# Nanobody substitutions at a helical site on an LXG domain-containing protein

The target is an LXG domain-containing protein from Oceanobacillus, possibly a single domain of it. Its binding site is mostly helical and mixes hydrophobic, amide and charged side chains.

Target sequence: MLKEHYLIEDYSTVLDTVENLFNSTMKAVNMAENAEFSTKNDVLAEMNHSLETLMSLNRKKIDREVDEQAWTYVGSKTYV

Starting binder, a 122-residue nanobody (VHH): EVQLVESGGGVVQPGRSLRLSCAASGFTISDYGMHWVRQAPGKGLEWIGNIRSSGSINYNPSLKSLVTISRDDSTNTLYLQMNSLRAEDTAIYYCARFGLADEDDGTIIMYWGKGTLVTVSS

The two are predicted to dock like this:
Amino acid sequence: MLKEHYLIEDYSTVLDTVENLFNSTMKAVNMAENAEFSTKNDVLAEMNHSLETLMSLNRKKIDREVDEQAWTYVGSKTYV
Amino acid sequence: EVQLVESGGGVVQPGRSLRLSCAASGFTISDYGMHWVRQAPGKGLEWIGNIRSSGSINYNPSLKSLVTISRDDSTNTLYLQMNSLRAEDTAIYYCARFGLADEDDGTIIMYWGKGTLVTVSS
Repeated sequence: MLKEHYLIEDYSTVLDTVENLFNSTMKAVNMAENAEFSTKNDVLAEMNHSLETLMSLNRKKIDREVDEQAWTYVGSKTYV
Repeated sequence: EVQLVESGGGVVQPGRSLRLSCAASGFTISDYGMHWVRQAPGKGLEWIGNIRSSGSINYNPSLKSLVTISRDDSTNTLYLQMNSLRAEDTAIYYCARFGLADEDDGTIIMYWGKGTLVTVSS
């Protein structure tokens, strides 16, 4: 589920990036079917960029959750 | 119900132009990524391009000079313009919707139309 791994504010970017992965995957299949590999490095770069983007957006959610937990814990201790 | 119905296929002579339509119902076309994909006889799927909900358009580089994707939001219709058609452009042409299954669902799905056959033959 996207909500488990990404911030809601980032959903449009996640969807665009997954759509790019779909497009890149289709290009890769066409390379295999036609035995035409002149664009291999370009397609690999597209896939790598897409995956790095998704990893970064997932990291952003993890970091946001860690910061929120730390703030909640500090606030609880401060008021006790 | 989500439905995608392609039309405008048929037999055309080489060098001619053809415009395909994809009539969408059950959703607003501008809320989703819309794609054109084709399948030539005995071959796999070939991605043609998409138009994002934002309106940005992307093409398969091998087809970019031959095709134009557009969308008419007032008629909820996706278009594919093809120029200078060749025998190798003979295929079933599909439109597809990319995006979330439901607004609050975290599941990404692709809905496919029935396809329209284009035959390029002299």

Numbering is sequential along each chain and follows no antibody scheme. All structures and effects on binding are computed predictions, not measurements. Each step modifies the incumbent, the best design so far.

## Step 1: H35N/F98W

Binder His35 in CDR1 hydrogen-bonds to target Glu19 and touches Phe22, while Phe98 in CDR3 lies against target Leu15, Val18 and Glu19. With H35N/F98W, the binder is predicted to grip the target about the same. Both new residues hydrogen-bond to Glu19 and touch Phe22, and the pose shifts. Gains and losses across the interface may cancel, and the starting design stays.

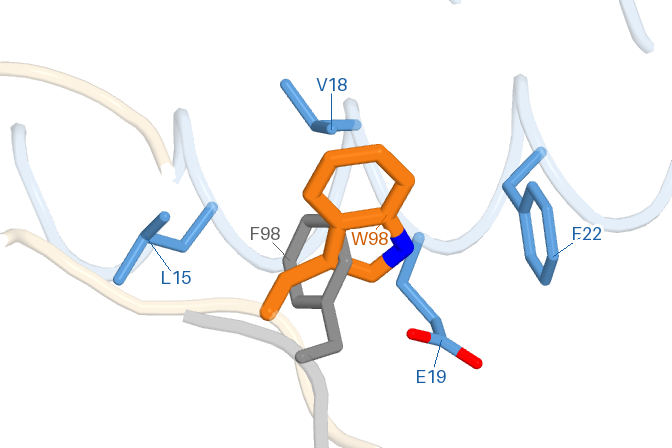
F98W near target Leu15, Val18, Glu19 and Phe22, with the old side chain gray, the new one orange and target residues blue. Dashes in these pictures mark polar contacts in a single prediction; some don't hold up in repeat predictions, and the text doesn't count them.

## Step 2: N58D

Binder Asn58 in CDR2 has no stable target contact. If the binder undergoes N58D, its complex is expected to form more readily. Asp58 hydrogen-bonds to target Asn23 and forms a salt bridge with Lys27, and binder Asn50 also bonds to Asn23, although some contacts elsewhere lapse. The likely benefit is a negative charge beside the lysine without added bulk. N58D is carried forward.

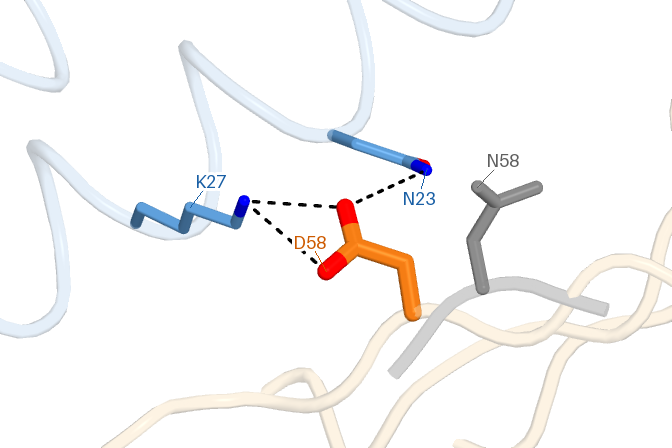
N58D near target Asn23 and Lys27.

## Step 3: D58L

Binder Asp58, the partner of target Asn23 and Lys27, becomes leucine. D58L leaves the design a weaker predicted binder. Leu58 rests against Asn23 but offers neither a hydrogen bond nor a salt bridge, suggesting that filling this space cannot replace polar pairing. Asp58 stays.

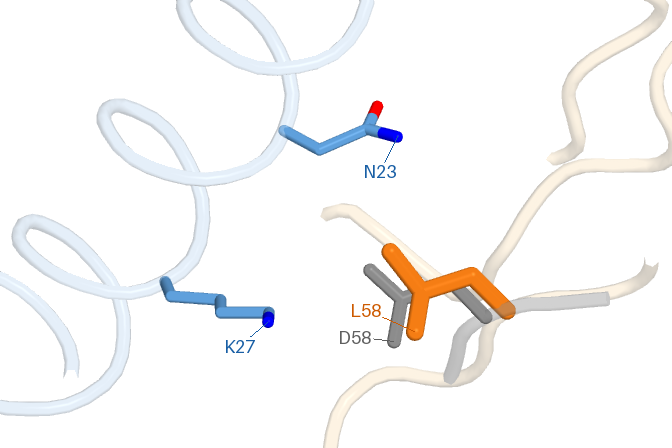
D58L near target Asn23 and Lys27.

## Step 4: N50Y/R52S

In CDR2, Asn50 hydrogen-bonds to target Glu19 and Asn23, while binder Arg52 forms a salt bridge with target Asp16 and bonds to Asn20. With the incumbent as the baseline, N50Y/R52S lowers computed affinity. Tyr50 touches Glu19 and bonds to Asn20, but Ser52 makes no lasting contact and binder Asp58 loses its bond to Asn23. The missing positive charge plausibly contributes, although the tyrosine's bulk may too. Neither substitution is kept.

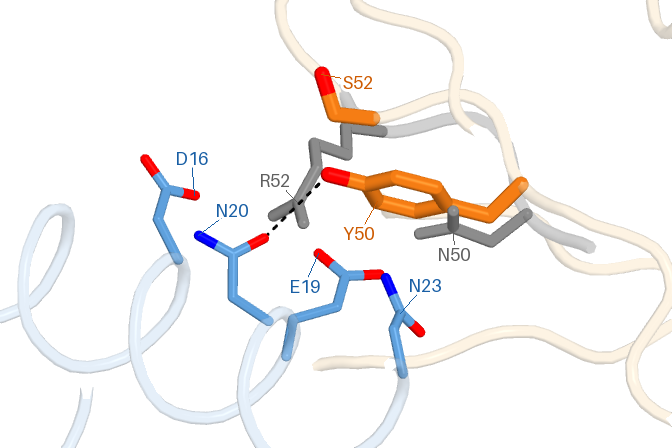
N50Y/R52S near target Asp16, Glu19, Asn20 and Asn23.

## Step 5: H35Q

Binder His35, which contacts target Glu19 and Phe22, becomes glutamine. As a variant of the incumbent, H35Q is modelled as a weaker binder. Gln35 hydrogen-bonds to target Glu19 and Asn23 but leaves Phe22. Binder Arg52 also loses its salt bridge to target Asp16, and binder Asp58 its bond to Asn23. Glutamine may thus sacrifice ring packing and unsettle neighbouring polar pairs. His35 stays.

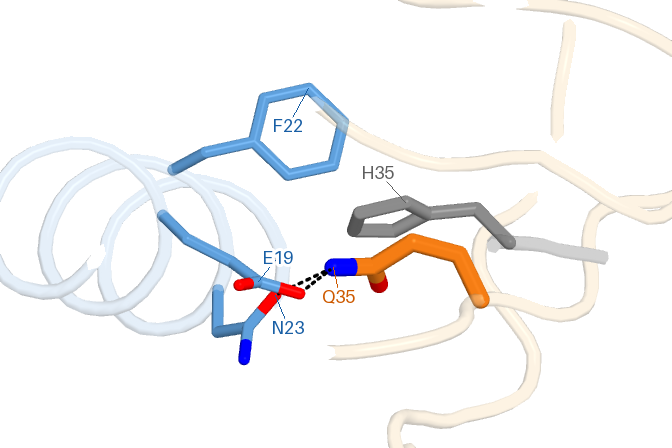
H35Q near target Glu19, Phe22 and Asn23.

## Step 6: H35L/I108E

Binder His35 bonds to target Glu19, and Ile108 in CDR3 nestles against target Leu2, Leu15 and Val18. With H35L/I108E, the binder is predicted to grip the target far worse. It cannot be placed reliably, so its new contacts are unknown. Leucine cannot hydrogen-bond to Glu19, and glutamate would bring charge into a hydrophobic patch. Either could be responsible, and both are dropped.

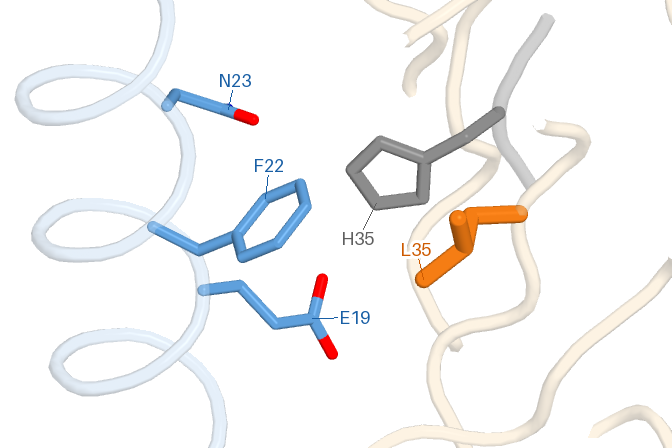
H35L with target Glu19, Phe22 and Asn23.

## Step 7: L100V

Binder Leu100 in CDR3 touches target Leu15. If the binder undergoes L100V, its complex is expected to form about as readily. Val100 keeps that contact, and binder Phe98 gains one with target Phe22. A smaller aliphatic side chain appears sufficient to reach Leu15. The incumbent is unchanged.

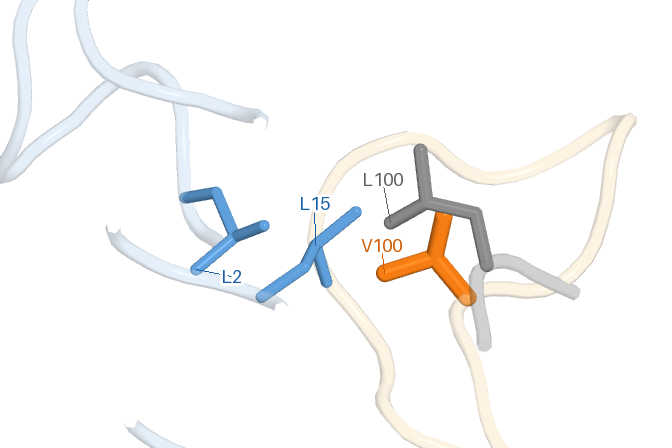
L100V near target Leu2 and Leu15.

## Step 8: G106Y

Binder Gly106 in CDR3 only grazes target Met1 and Leu2. G106Y leaves the design a roughly equal predicted binder. Tyr106 lies against target Lys3 and Tyr11, so there seems to be room for a ring, but the contacts do not explain why it brings no gain. Gly106 stays.

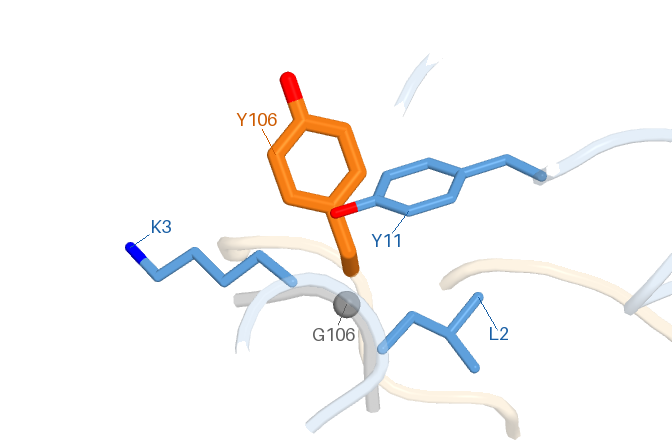
G106Y near target Leu2, Lys3 and Tyr11.

## Step 9: G106F

The same glycine, at the edge of target Met1 and Leu2, becomes phenylalanine. Against the incumbent, G106F keeps computed affinity near baseline. Phe106 meets target Leu2 and Tyr11. With or without a hydroxyl, an aromatic ring here appears tolerated but dispensable, and the substitution is not kept.

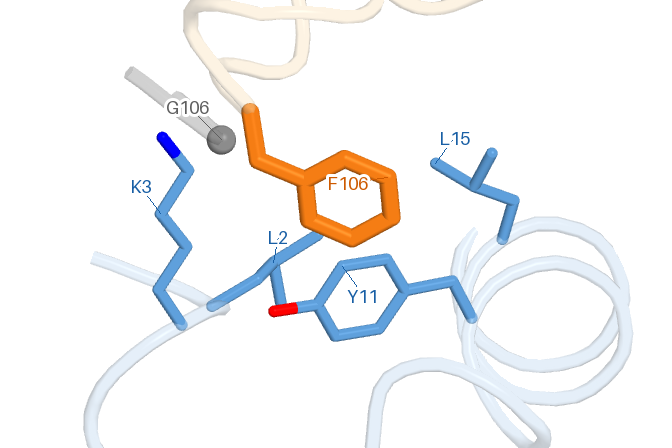
G106F near target Leu2, Lys3, Tyr11 and Leu15.

## Step 10: G33K/F98I

Binder Gly33 in CDR1 brushes target Glu19, and binder Phe98 rests against target Val18 and Glu19. As a variant of the incumbent, G33K/F98I is a far weaker predicted binder. No dependable binding arrangement emerges. Lysine may crowd a space that suits glycine despite the nearby acid, or isoleucine may cover the helix less well than a ring. The effects cannot be separated, and both substitutions are discarded.

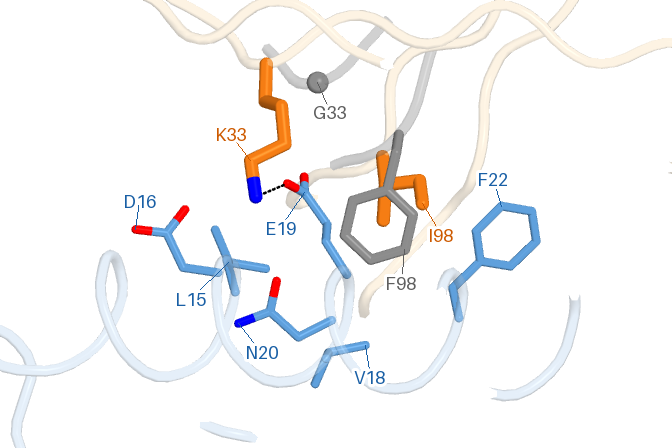
G33K/F98I with target Leu15, Val18, Glu19 and Phe22 among the residues drawn.

## Step 11: D105H/M110N

In CDR3, Asp105 makes marginal contact with target Met1, and binder Met110 leans on target Phe22. With D105H/M110N, the binder is predicted to grip the target worse. Neither new residue holds a contact, and binder Ile108 loses target Leu15, although binder Phe98 picks up Phe22. Reduced hydrophobic packing is a plausible cause, but the lost charge may also matter. The incumbent stands.

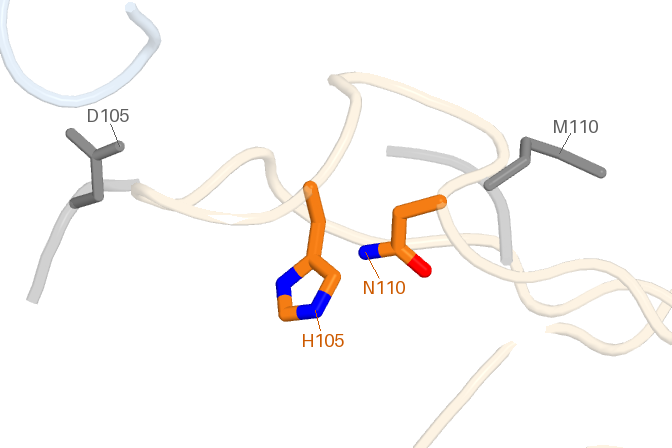
D105H/M110N, with the old binder overlaid on the new pose.

## Step 12: R52K

Binder Arg52 forms a salt bridge with target Asp16 and hydrogen-bonds to its backbone and to Asn20. If the binder undergoes R52K, its complex is expected to form more readily. Lys52 retains the salt bridge and the Asn20 bond, and lies against Asp16 instead of bonding to its backbone. Framework Pro61 also reaches target Thr39. The slimmer cation may fit more easily against the helix. R52K is carried forward.

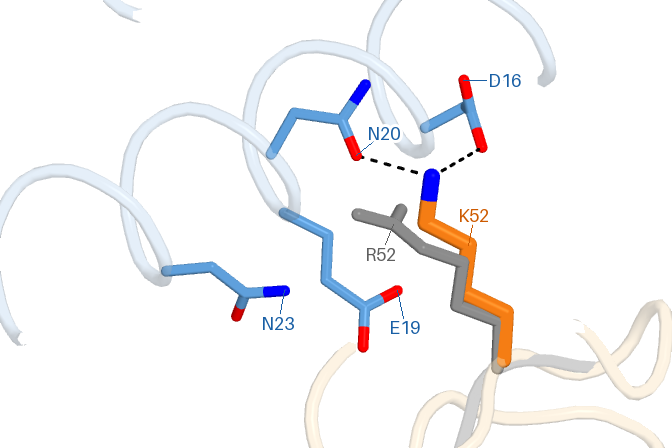
R52K near target Asp16, Glu19, Asn20 and Asn23.

## Step 13: I29F/A101S

Neither Ile29 in CDR1 nor Ala101 in CDR3 consistently touches the target. I29F/A101S leaves the design a stronger predicted binder. The new residues also lack stable contacts, but the interface adjusts. Binder Tyr32 meets target Leu15, binder Trp47 meets target Phe22, and binder Asn50 trades its hydrogen bond to target Glu19 for packing. Framework Trp47 and Pro61 both leave target Lys27. An indirect effect on loop shape is possible, though neither substitution can be credited alone. Both are carried forward.

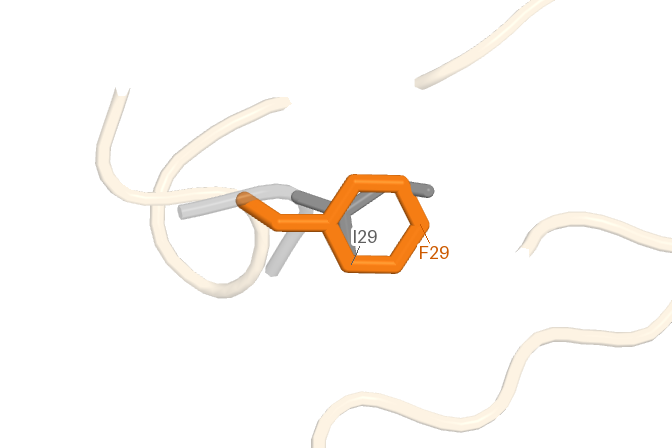
I29F, with the old binder overlaid on the new pose.

## Step 14: G99S/D105I

Binder Gly99 skims target Leu15. In this incumbent, binder Asp105 touches target Met1, forms a salt bridge with Lys3, and makes backbone hydrogen bonds with Leu2, Lys3 and Tyr11. Against that baseline, G99S/D105I lowers computed affinity. Ser99 still only skims Leu15. Ile105 keeps the backbone bonds to Leu2 and Lys3 and lies against Leu2 and Tyr11, but loses the salt bridge and the Tyr11 bond. The new packing may not repay those losses, or serine may restrict the loop. Neither is kept.

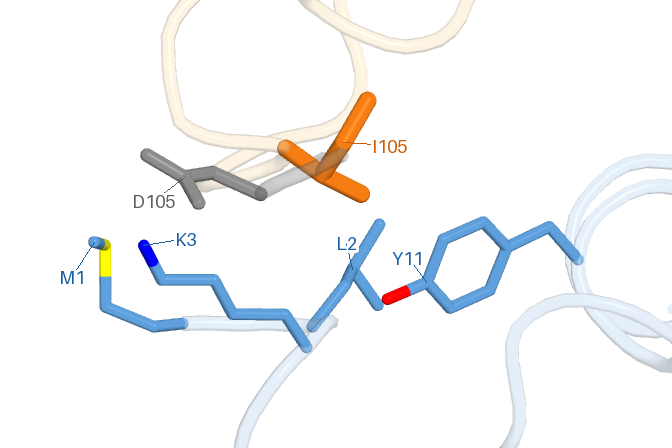
D105I near target Met1, Leu2, Lys3 and Tyr11.

## Step 15: K52R/D58N

Binder Lys52 bonds to target Asn20, and binder Asp58 pairs with target Asn23 and Lys27. Both revert to their starting residues. As a variant of the incumbent, K52R/D58N is modelled as a far weaker binder. Arg52 keeps the Asn20 bond, while Asn58 loses the Asn23 bond and replaces the Lys27 salt bridge with a hydrogen bond. The lost charge pair probably contributes, though the earlier single substitutions suggest that both positions matter. The incumbent stands.

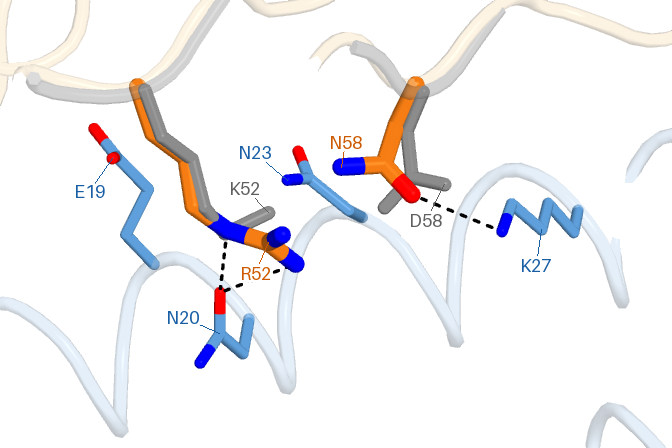
K52R/D58N near target Glu19, Asn20, Asn23 and Lys27.

## Step 16: S53K/L100I

Binder Ser53 in CDR2 has no persistent contact, and binder Leu100 now touches target Tyr11. With S53K/L100I, the binder is predicted to grip the target better. Lys53 forms a salt bridge with target Asp16, which binder Lys52 no longer engages in the incumbent. Ile100 spans target Leu2, Tyr11 and Leu15, while binder Ile108 relinquishes Leu15. Charge pairing, broader hydrophobic coverage or both may explain the gain. Both substitutions are kept.

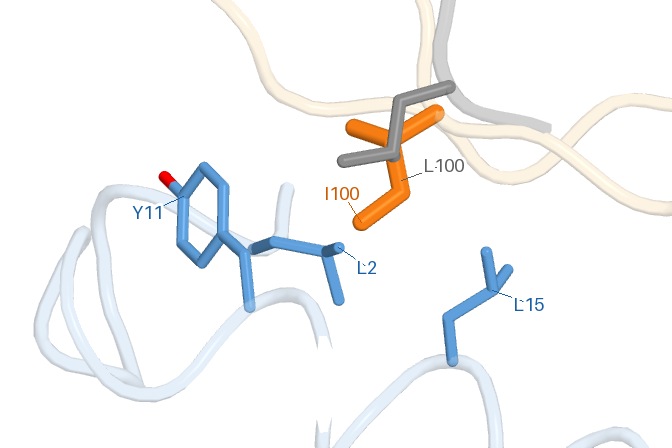
L100I near target Leu2, Tyr11 and Leu15.

## I29F/R52K/S53K/N58D/L100I/A101S

The design from step 16 is the best overall. It is predicted to bind far better than the starting nanobody, and its interface is modelled with confidence.

Final sequence: EVQLVESGGGVVQPGRSLRLSCAASGFTFSDYGMHWVRQAPGKGLEWIGNIKKSGSIDYNPSLKSLVTISRDDSTNTLYLQMNSLRAEDTAIYYCARFGISDEDDGTIIMYWGKGTLVTVSS

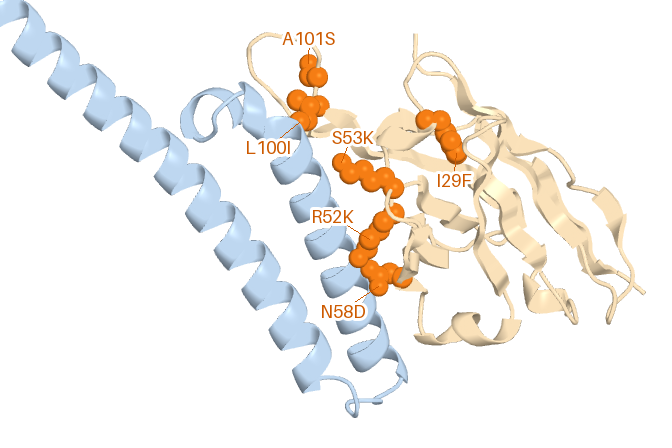
The final complex, with the target pale blue, the binder pale orange and side chains that differ from the start as orange spheres.

## What this target wants from a binder

The predictions favor a CDR2 that complements the charges along the target helix. Binder Asp58 pairs with target Lys27 and Asn23, and does better than asparagine or leucine. Lysine outperforms arginine at binder position 52, beside target Asn20. Binder Lys53 meets target Asp16, although its benefit is seen only together with Ile100.

At the centre, the favored designs keep binder His35 for its hydrogen bond to target Glu19, and surround target Phe22 with the rings of binder His35, Trp47 and Phe98. Aliphatic side chains at binder positions 100 and 108 cover the patch of target Leu2, Tyr11, Leu15 and Val18. Binder Asp105 and Gly106 hold target Leu2 through backbone bonds, and aromatic rings at 106 offer no clear gain. Binder Phe29 and Ser101 are favored as a pair without stable target contacts.

The predictions argue against removing the CDR2 charges or placing glutamine at binder position 35. Less certainly, because the evidence comes from paired substitutions, they also disfavor polar residues at binder positions 108 and 110, replacing Asp105, and combining a long side chain at 33 with loss of the ring at 98.